The target is a B30.2/SPRY domain-containing protein, with this sequence: MALSPDLDGSSGGFPQRDALAEESRANAILDPDTASPWLIVSEDQKSARWASEWQDVPMTPERFDDSPSVLGCKGFASGRHFWEVDVKRGQGWAVGVARESVNRKGGIRYSPEEGIWAIWLWNGQYHALTSPETPLSPSKTPEKIRVCLDYAERRVAFSDADTKAPIFTFPPASFGGERILPIFWVMGTQITLCP

The starting design is an 82-residue minibinder: QDPNRIRVEVEVTLPDRTVRRTLERPKDELAEFLAMFLRFDPARGLGRGDDKVEIDVEVDDDGNVEVEVRVNGEPVDVKVRR

The predicted pose of the binder on its target:
């Protein structure tokens, strides 16, 4: 008989809400040096919005040069972390995590094969960005998304921060031994990291 | 229900994949949104890596939609349906 892991952070039945309570809140902020010229990052580095004009910014190796994407500043290589994203003004966004080595140049496909694990809203429809994408039907339109990263368990999960309802959990992710960063895609709208 | 909104389905056939998307926008916003969505769609967008993607969308006074797509200068098959 194979027994499930010890209850220190889980049980044989794997307690759902107690395991999430052990996660630490990350004070995530956006890295404006990675932001696509299509995006404006706020002075406090908490908001990214679609710009009305292409921004005149240095084209460094770290910057997304076409895809309307931006990374968070802090990467994680261990532990359990979460952050929350206000999306209530959003008509087009993706939120998730990416390997630090994620491609920054040209068109970017958001998929686990490219080192990205994200959920996406566009045209009133939600998807997890699996390959192929998985339609999602949240029972209530989320206004705030909790992104949860458990590095050791290779888990990336999303929930509604207000109702606590689960939205989607990826199959075990291959992080490749890399630091994992928040990533955002924003088109025609704005998203804001919550304190 | 809005008579000024156009629902369109667009299918772009590339050598290695097909991109099919449906969207509904006000007539005066449709061309810009469709072009941006086809280009930047994070799941199935037309651009990959260093590909040069050119998308031209025209919506006439009658609400007819025409889409032309070129990848690295080469036209690709596009079907548009209202």
């Amino acid at each position: 008989m194979a027994l499930s892991p010890d209850l220190d952070g889980s049980s044989g039945g794997f307690p759902q809400r107690d395991a999430l309570a052990e996660e630490s809140r990350a004070n995530a902020i956006l890295d404006p040096d990675t932001a696509s010229p299509w995006l404006i990052v706020s002075e406090d580095q908490k908001s990214a919005r679609w710009a009305s004009e292409w921004q005149d910014v240095p084209m460094t190796p770290e910057r997304f040069d076409d895809s309307p994407s931006v990374l968070g500043c802090k990467g994680f290589a261990s532990g359990r972390h979460f952050w929350e994203v206000d999306v209530k003004r959003g008509q087009g966004w993706a939120v998730g995590v990416a390997r630090e080595s994620v491609n920054r140049k040209g068109g970017i496909r958001y998929s686990p094969e490219e080192g990205i694990w994200a959920i996406w809203l566009w045209n009133g429809q939600y998807h997890a960005l699996t390959s192929p994408e998985t339609p999602l039907s949240p029972s209530k339109t989320p206004e705030k998304i909790r992104v949860c990263l458990d590095y050791a368990e290779r888990r990336v999960a999303f929930s509604d921060a207000d109702t606590k309802a689960p939205i989607f959990t990826f199959p075990p992710a291959s992080f490749g031994g890399e630091r994992i960063l928040p990533i955002f895609w924003v088109m025609g709208t704005q998203i804001t990291l919550c304190p | 229900q809005d008579p000024n909104r156009i629902r369109v389905e667009v299918e772009v056939t590339l050598p290695d994949r097909t991109v099919r998307r449906t969207l509904e926008r006000p007539k005066d916003e449709l061309a810009e949104f469709l072009a941006m969505f086809l280009r930047f769609d994070p799941a199935r967008g037309l651009g990959r890596g260093d590909d040069k993607v050119e998308i031209d969308v025209e919506v006439d006074d009658d609400g007819n939609v025409e889409v032309e797509v070129r990848v690295n200068g080469e036209p690709v098959d596009v079907k548009v349906r209202r």

The site on the target combines strands bearing W50, W120, W122, W185 and M187 with loops that supply W38, Y110, several glycines and the charges of D66, R109 and E133. The binder meets it with its second strand, its first helix and the loop after that helix. Every structure here is computed, and every change in binding is a prediction that has not been measured.

What happens with L23→A and G49→R together? The binder's L23, in the second strand, rests against the target's W122, while its loop residue G49 makes a backbone hydrogen bond with the target's G107. The mutant is expected to be a weaker binder than the starting design. A23 keeps no steady contact, R49 only grazes the target's K105, G106 and G107, and the binder's R44 and R48 lose packing. A shortened side chain or a disturbed loop could each be responsible.

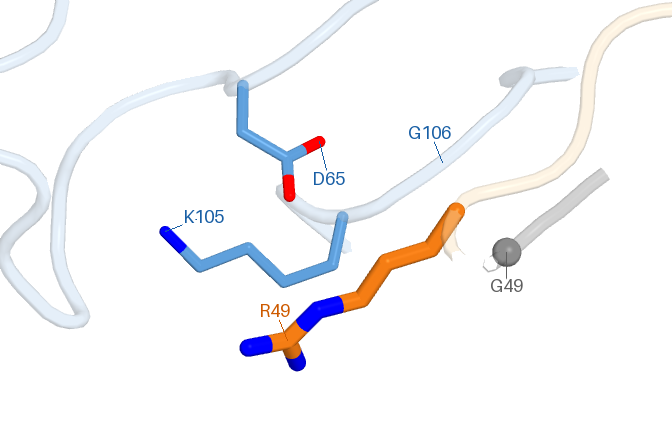
G49→R near the target's D65, K105 and G106, with the old binder laid onto the new pose, the old side chain gray, the new one orange and target residues blue. Dashes in these pictures mark polar contacts in a single prediction; the description keeps to bonds found in a majority of the models.

How about G47→T, at a binder loop residue that just brushes the target's G107 and I108? Predicted affinity is far lower, and no reliable bound arrangement emerges. Glycine can adopt backbone angles that branched threonine resists, so the loop may need its flexibility or its small size.

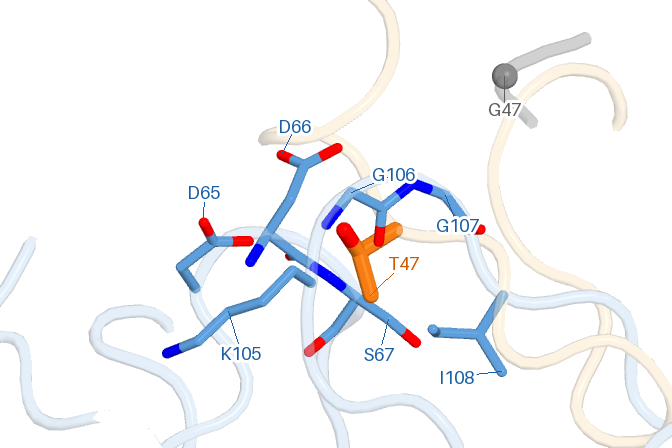
G47→T laid onto the earlier pose, with the target's K105, G106, G107 and I108.

Can methionines serve in the binder's helix, with F37→M and F40→M? F37 lies against the target's W120, W122 and M187. F40 touches the target's W38, D66 and P68, and its backbone hydrogen-bonds to W185. The pair is expected to hurt badly, leaving the placement of the binder uncertain. Flexible chains may fill these spaces less well than flat rings, though the two replacements cannot be judged separately.

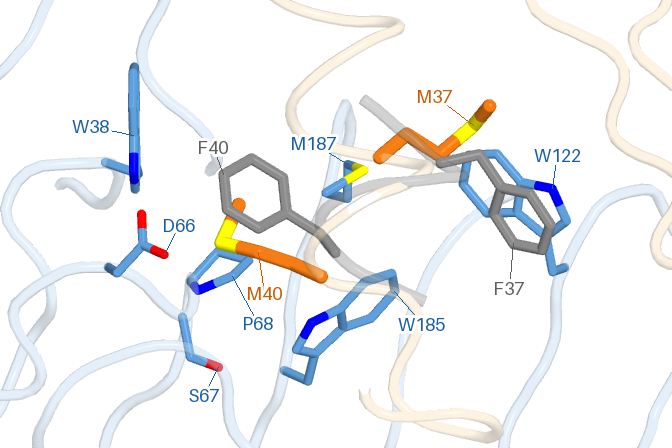
F37→M and F40→M among the target's W38, D66, P68, W122, W185 and M187.

What does P42→A do? This binder loop proline nestles among the target's Y110, W120, L129 and W185 and makes a backbone hydrogen bond with Y110. The mutant is expected to be a much weaker binder, and its complex cannot be modelled with confidence. Proline stiffens a loop and stacks well on aromatic rings, and alanine probably gives up both advantages.

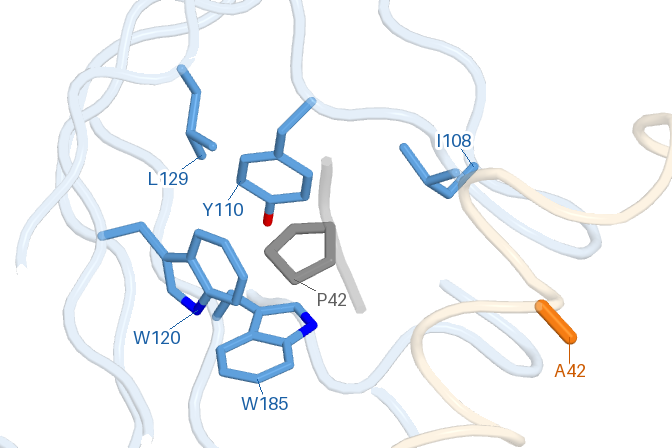
P42→A laid onto the earlier pose, with the target's Y110, W120, L129 and W185.

Suppose the binder's helix takes polar residues, F37→Q and F40→H, where the old rings meet the target's W120, W122 and M187 and its W38, D66 and P68, respectively? Predicted affinity is lower. Q37 keeps W122 and M187 but loses W120, and H40 leaves W38 while gaining a hydrogen bond to the D66 backbone. The salt bridge from the binder's R21 to the target's E133 also goes. Reduced tryptophan contact may matter, but this mutant alone cannot assign the cost.

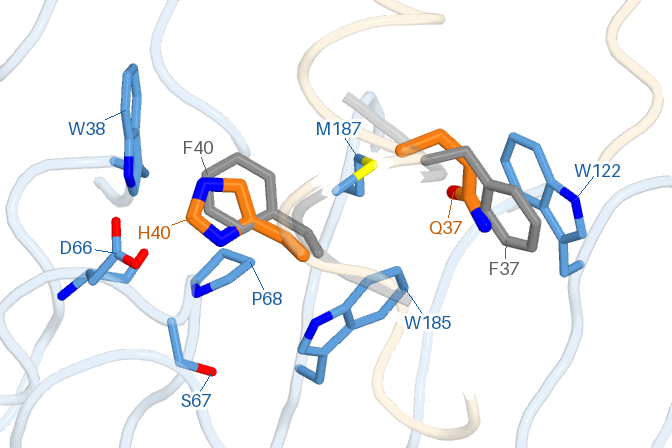
F37→Q and F40→H with the target's W38, D66, P68, W122 and M187.

What of V71→S, in the binder's fourth strand, where valine has no steady contact with the target? This replacement is expected to hurt. Serine makes no lasting contact either, so the interface offers no explanation. Valine favors strands, and losing it may unsettle the fold.

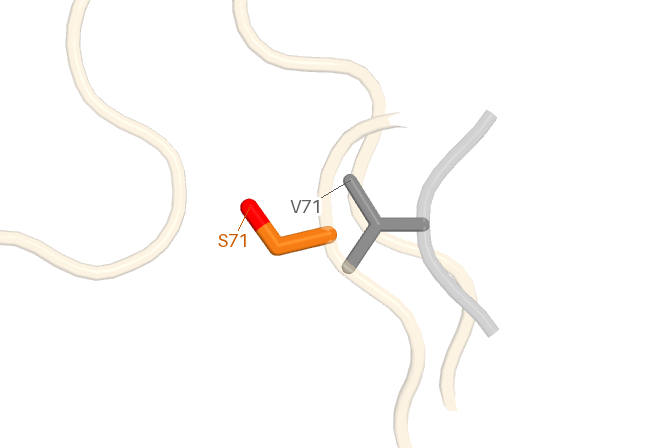
V71→S, with no target residue close enough to draw.

How does D41→V fare, at a binder loop position lying against the target's W120? Predicted affinity falls sharply, and the model finds no dependable way to dock the mutant. A greasy side chain might seem suited to tryptophan, but aspartate often shapes turns, and here it may help position the neighboring P42.

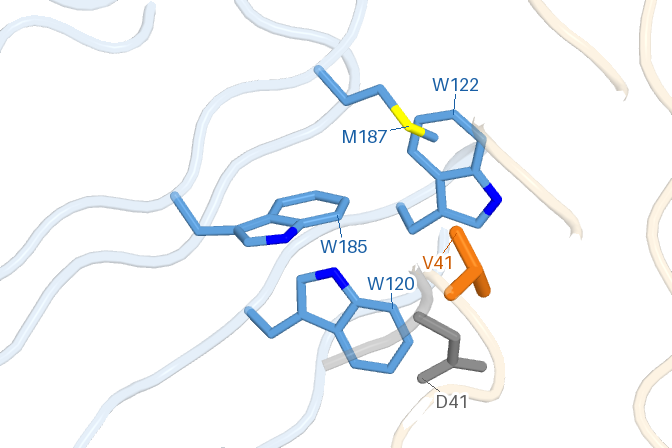
D41→V beside the target's W120, W122, W185 and M187.

What follows from F37→H alone, at the binder helix position touching the target's W120, W122 and M187? Predicted affinity is about the same, so the starting design remains the best design so far. H37 packs against W122 and hydrogen-bonds to it, but loses the other two contacts, and the binder's L23 slips off W122. The new bond may roughly repay the lost packing.

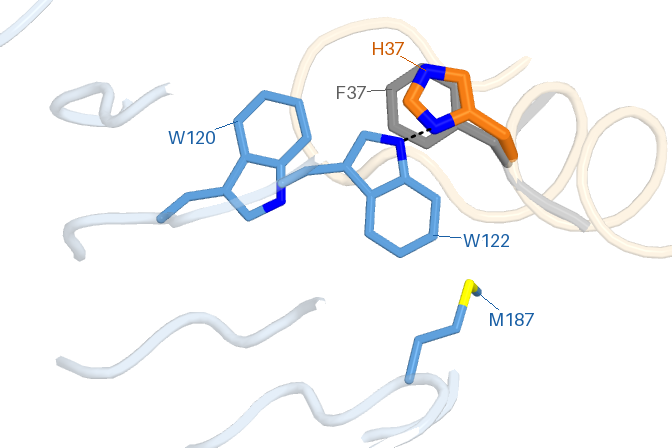
F37→H with the target's W120, W122 and M187.

Now what if F40→H comes with P42→F? The binder's F40 sits against the target's W38, D66 and P68, and its P42 among Y110, W120, L129 and W185. This mutant is expected to bind far more weakly, with no trustworthy placement on the target. As with alanine, the proline's constraint is gone, and phenylalanine may also overfill the pocket, though the pairing leaves that unproven.

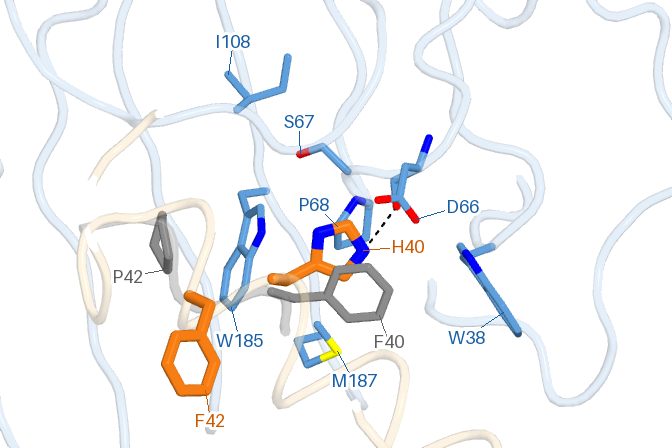
F40→H and P42→F near the target's W38, D66, P68, I108 and W185.

What comes of R39→N, at the binder helix residue that forms a salt bridge with the target's D66? It is expected to hurt greatly, and the bound structure becomes uncertain. Asparagine is short and neutral, so it probably cannot replace arginine's long reach to an acid.

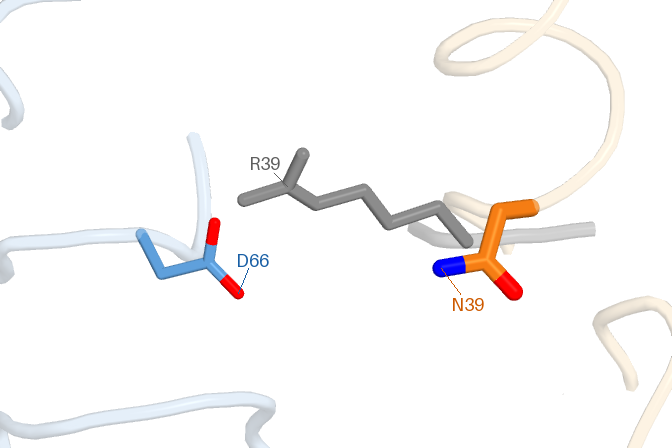
R39→N beside the target's D66.

How does a larger ring, F40→W, suit the binder's spot against the target's W38, D66 and P68? Predicted affinity goes down. W40 touches D66, S67 and P68 and keeps the backbone bond to W185, but loses W38. The target's E133 also loses its salt bridge with the binder's R21 and its packing with R44. The extra bulk may nudge the binder out of position.

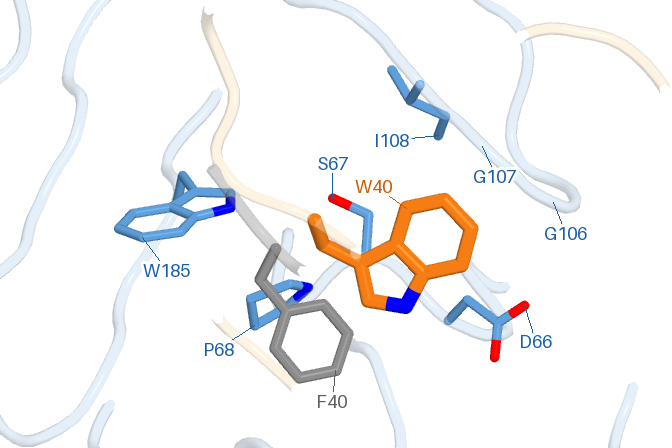
F40→W with the target's D66, S67, P68 and W185.

And a positive charge there, F40→R, in place of the binder ring that touches the target's W38, D66 and P68? A much weaker binder is expected, and no convincing complex is found. Even with an acid nearby, a long, flexible, charged chain seems a poor match for a space that holds a compact ring.

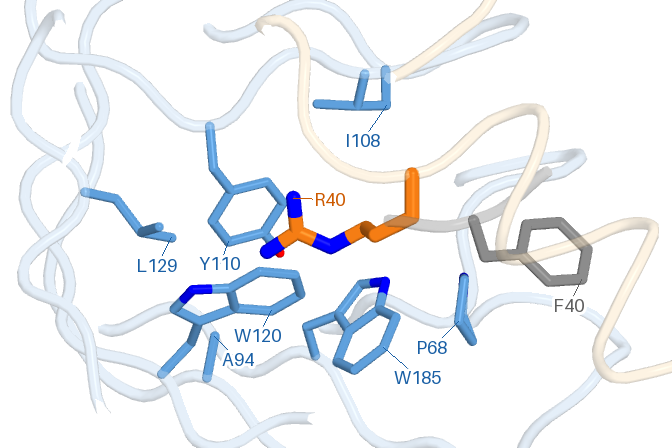
F40→R with the target's P68, I108, Y110, W120 and W185.

What about E24→P with R44→H? The binder's E24, in the second strand, has no steady target contact, while its loop residue R44 packs against the target's E133 and forms a salt bridge with it. Together they are expected to hurt. P24 now touches the target's W122, and H44 holds E133 by a hydrogen bond only. Proline may disrupt the strand, or the lost charge may count; the two cannot be separated.

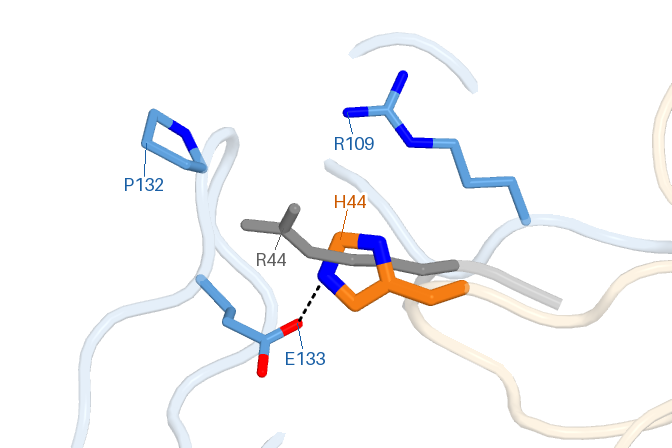
R44→H near the target's R109, P132 and E133.

What does E24→Y do at that same binder position, which has no lasting contact with the target? Predicted affinity is lower. Tyrosine finds no steady partner either, so contacts do not explain the result. Both mutants lacking this glutamate fare worse, hinting at a role within the binder.

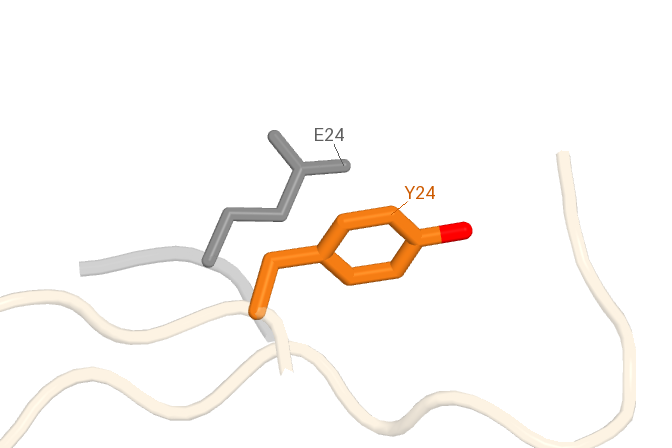
E24→Y, with no target residue near enough to show.

Could a hydrophobic residue, R39→I, stand in for the binder arginine paired with the target's D66? The replacement is expected to hurt severely, and the binder's position is left unresolved. Polar asparagine and greasy isoleucine both give up length and positive charge, which suggests that the salt bridge matters.

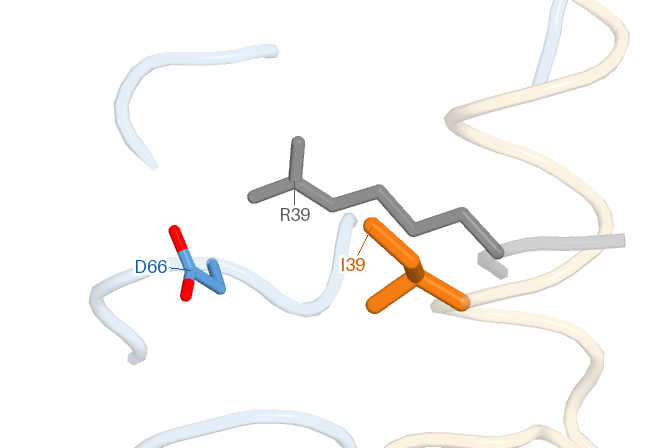
R39→I beside the target's D66.

What does F40→H do by itself, where the binder's phenylalanine meets the target's W38, D66 and P68? It is expected to help, and this mutant becomes the best design so far. H40 hydrogen-bonds to both the side chain and backbone of D66, packs against D66, S67 and P68, and keeps the backbone bond to W185. Elsewhere, the binder's R17 gains a salt bridge to E133 and R21 reaches W122, while R44 and R48 lose some packing. A compact ring with polar atoms seems to suit this partly acidic spot. The earlier setbacks involving H40 therefore probably arose from its companions, Q37 and F42.

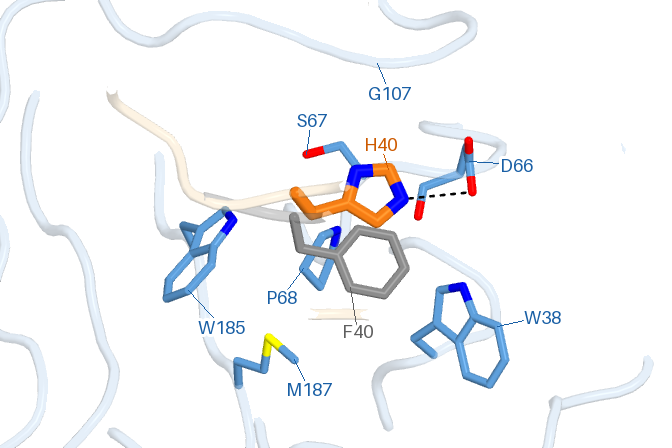
F40→H with the target's W38, D66, S67, P68 and W185.

With H40 carried forward, what do F37→H and R44→L add? The binder's F37 touches the target's W120, W122 and M187, and its R44 bridges to E133 while sitting near the like-charged R109. The mutant is expected to be a stronger binder than the best design so far, and takes its place. H37 hydrogen-bonds to W122 and packs against W122 and M187, while L44 only grazes R109. The binder's D16 gains a salt bridge to R109, although its R17 leaves E133 and moves close to that same positive charge. Removing R44 may ease repulsion, but F37→H was tested alone only before H40 was present, so neither replacement can claim the gain.

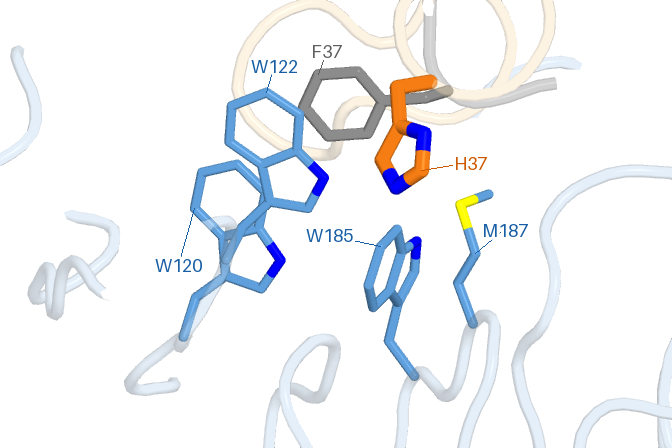
F37→H with the target's W120, W122, W185 and M187.

The overall best design carries F37→H, F40→H and R44→L. Its predicted affinity is far higher than the starting design's, and its interface is modelled with confidence: QDPNRIRVEVEVTLPDRTVRRTLERPKDELAEFLAMHLRHDPALGLGRGDDKVEIDVEVDDDGNVEVEVRVNGEPVDVKVRR

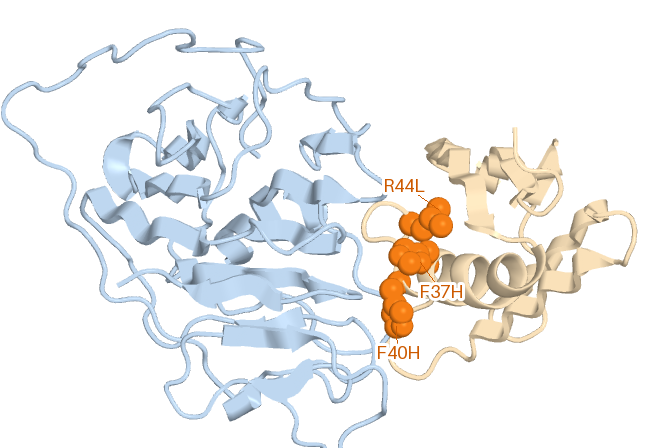
The final complex, with the target pale blue, the binder pale orange and the side chains that differ from the start as orange spheres.

What, then, does this target want? The predictions favor a binder with proline at 42, seated among the target's Y110, W120, L129 and W185, and arginine at 39, reaching the target's D66. Binder position 40 favors a compact ring, with histidine ahead of phenylalanine, although its hydrogen bonds to D66 do not persist in the final model. Position 37 accepts either of those rings against the target's W122, which the binder's L23 and F33 also cover.

The predictions also favor keeping the binder's D41 and G47 in the loop, whose backbone finally bonds to the target's K105, G107 and Y110. Position 44 can do without its positive charge, at least as leucine alongside H37 and H40. Around the edge, the binder's D16, R21 and R48 pair with the target's R109, E133 and E114. The things to avoid are tryptophan or arginine at binder position 40, methionines at both 37 and 40, short neutral residues at 39, loss of P42, and the assumption that residues off the interface, such as E24 and V71, are free to change.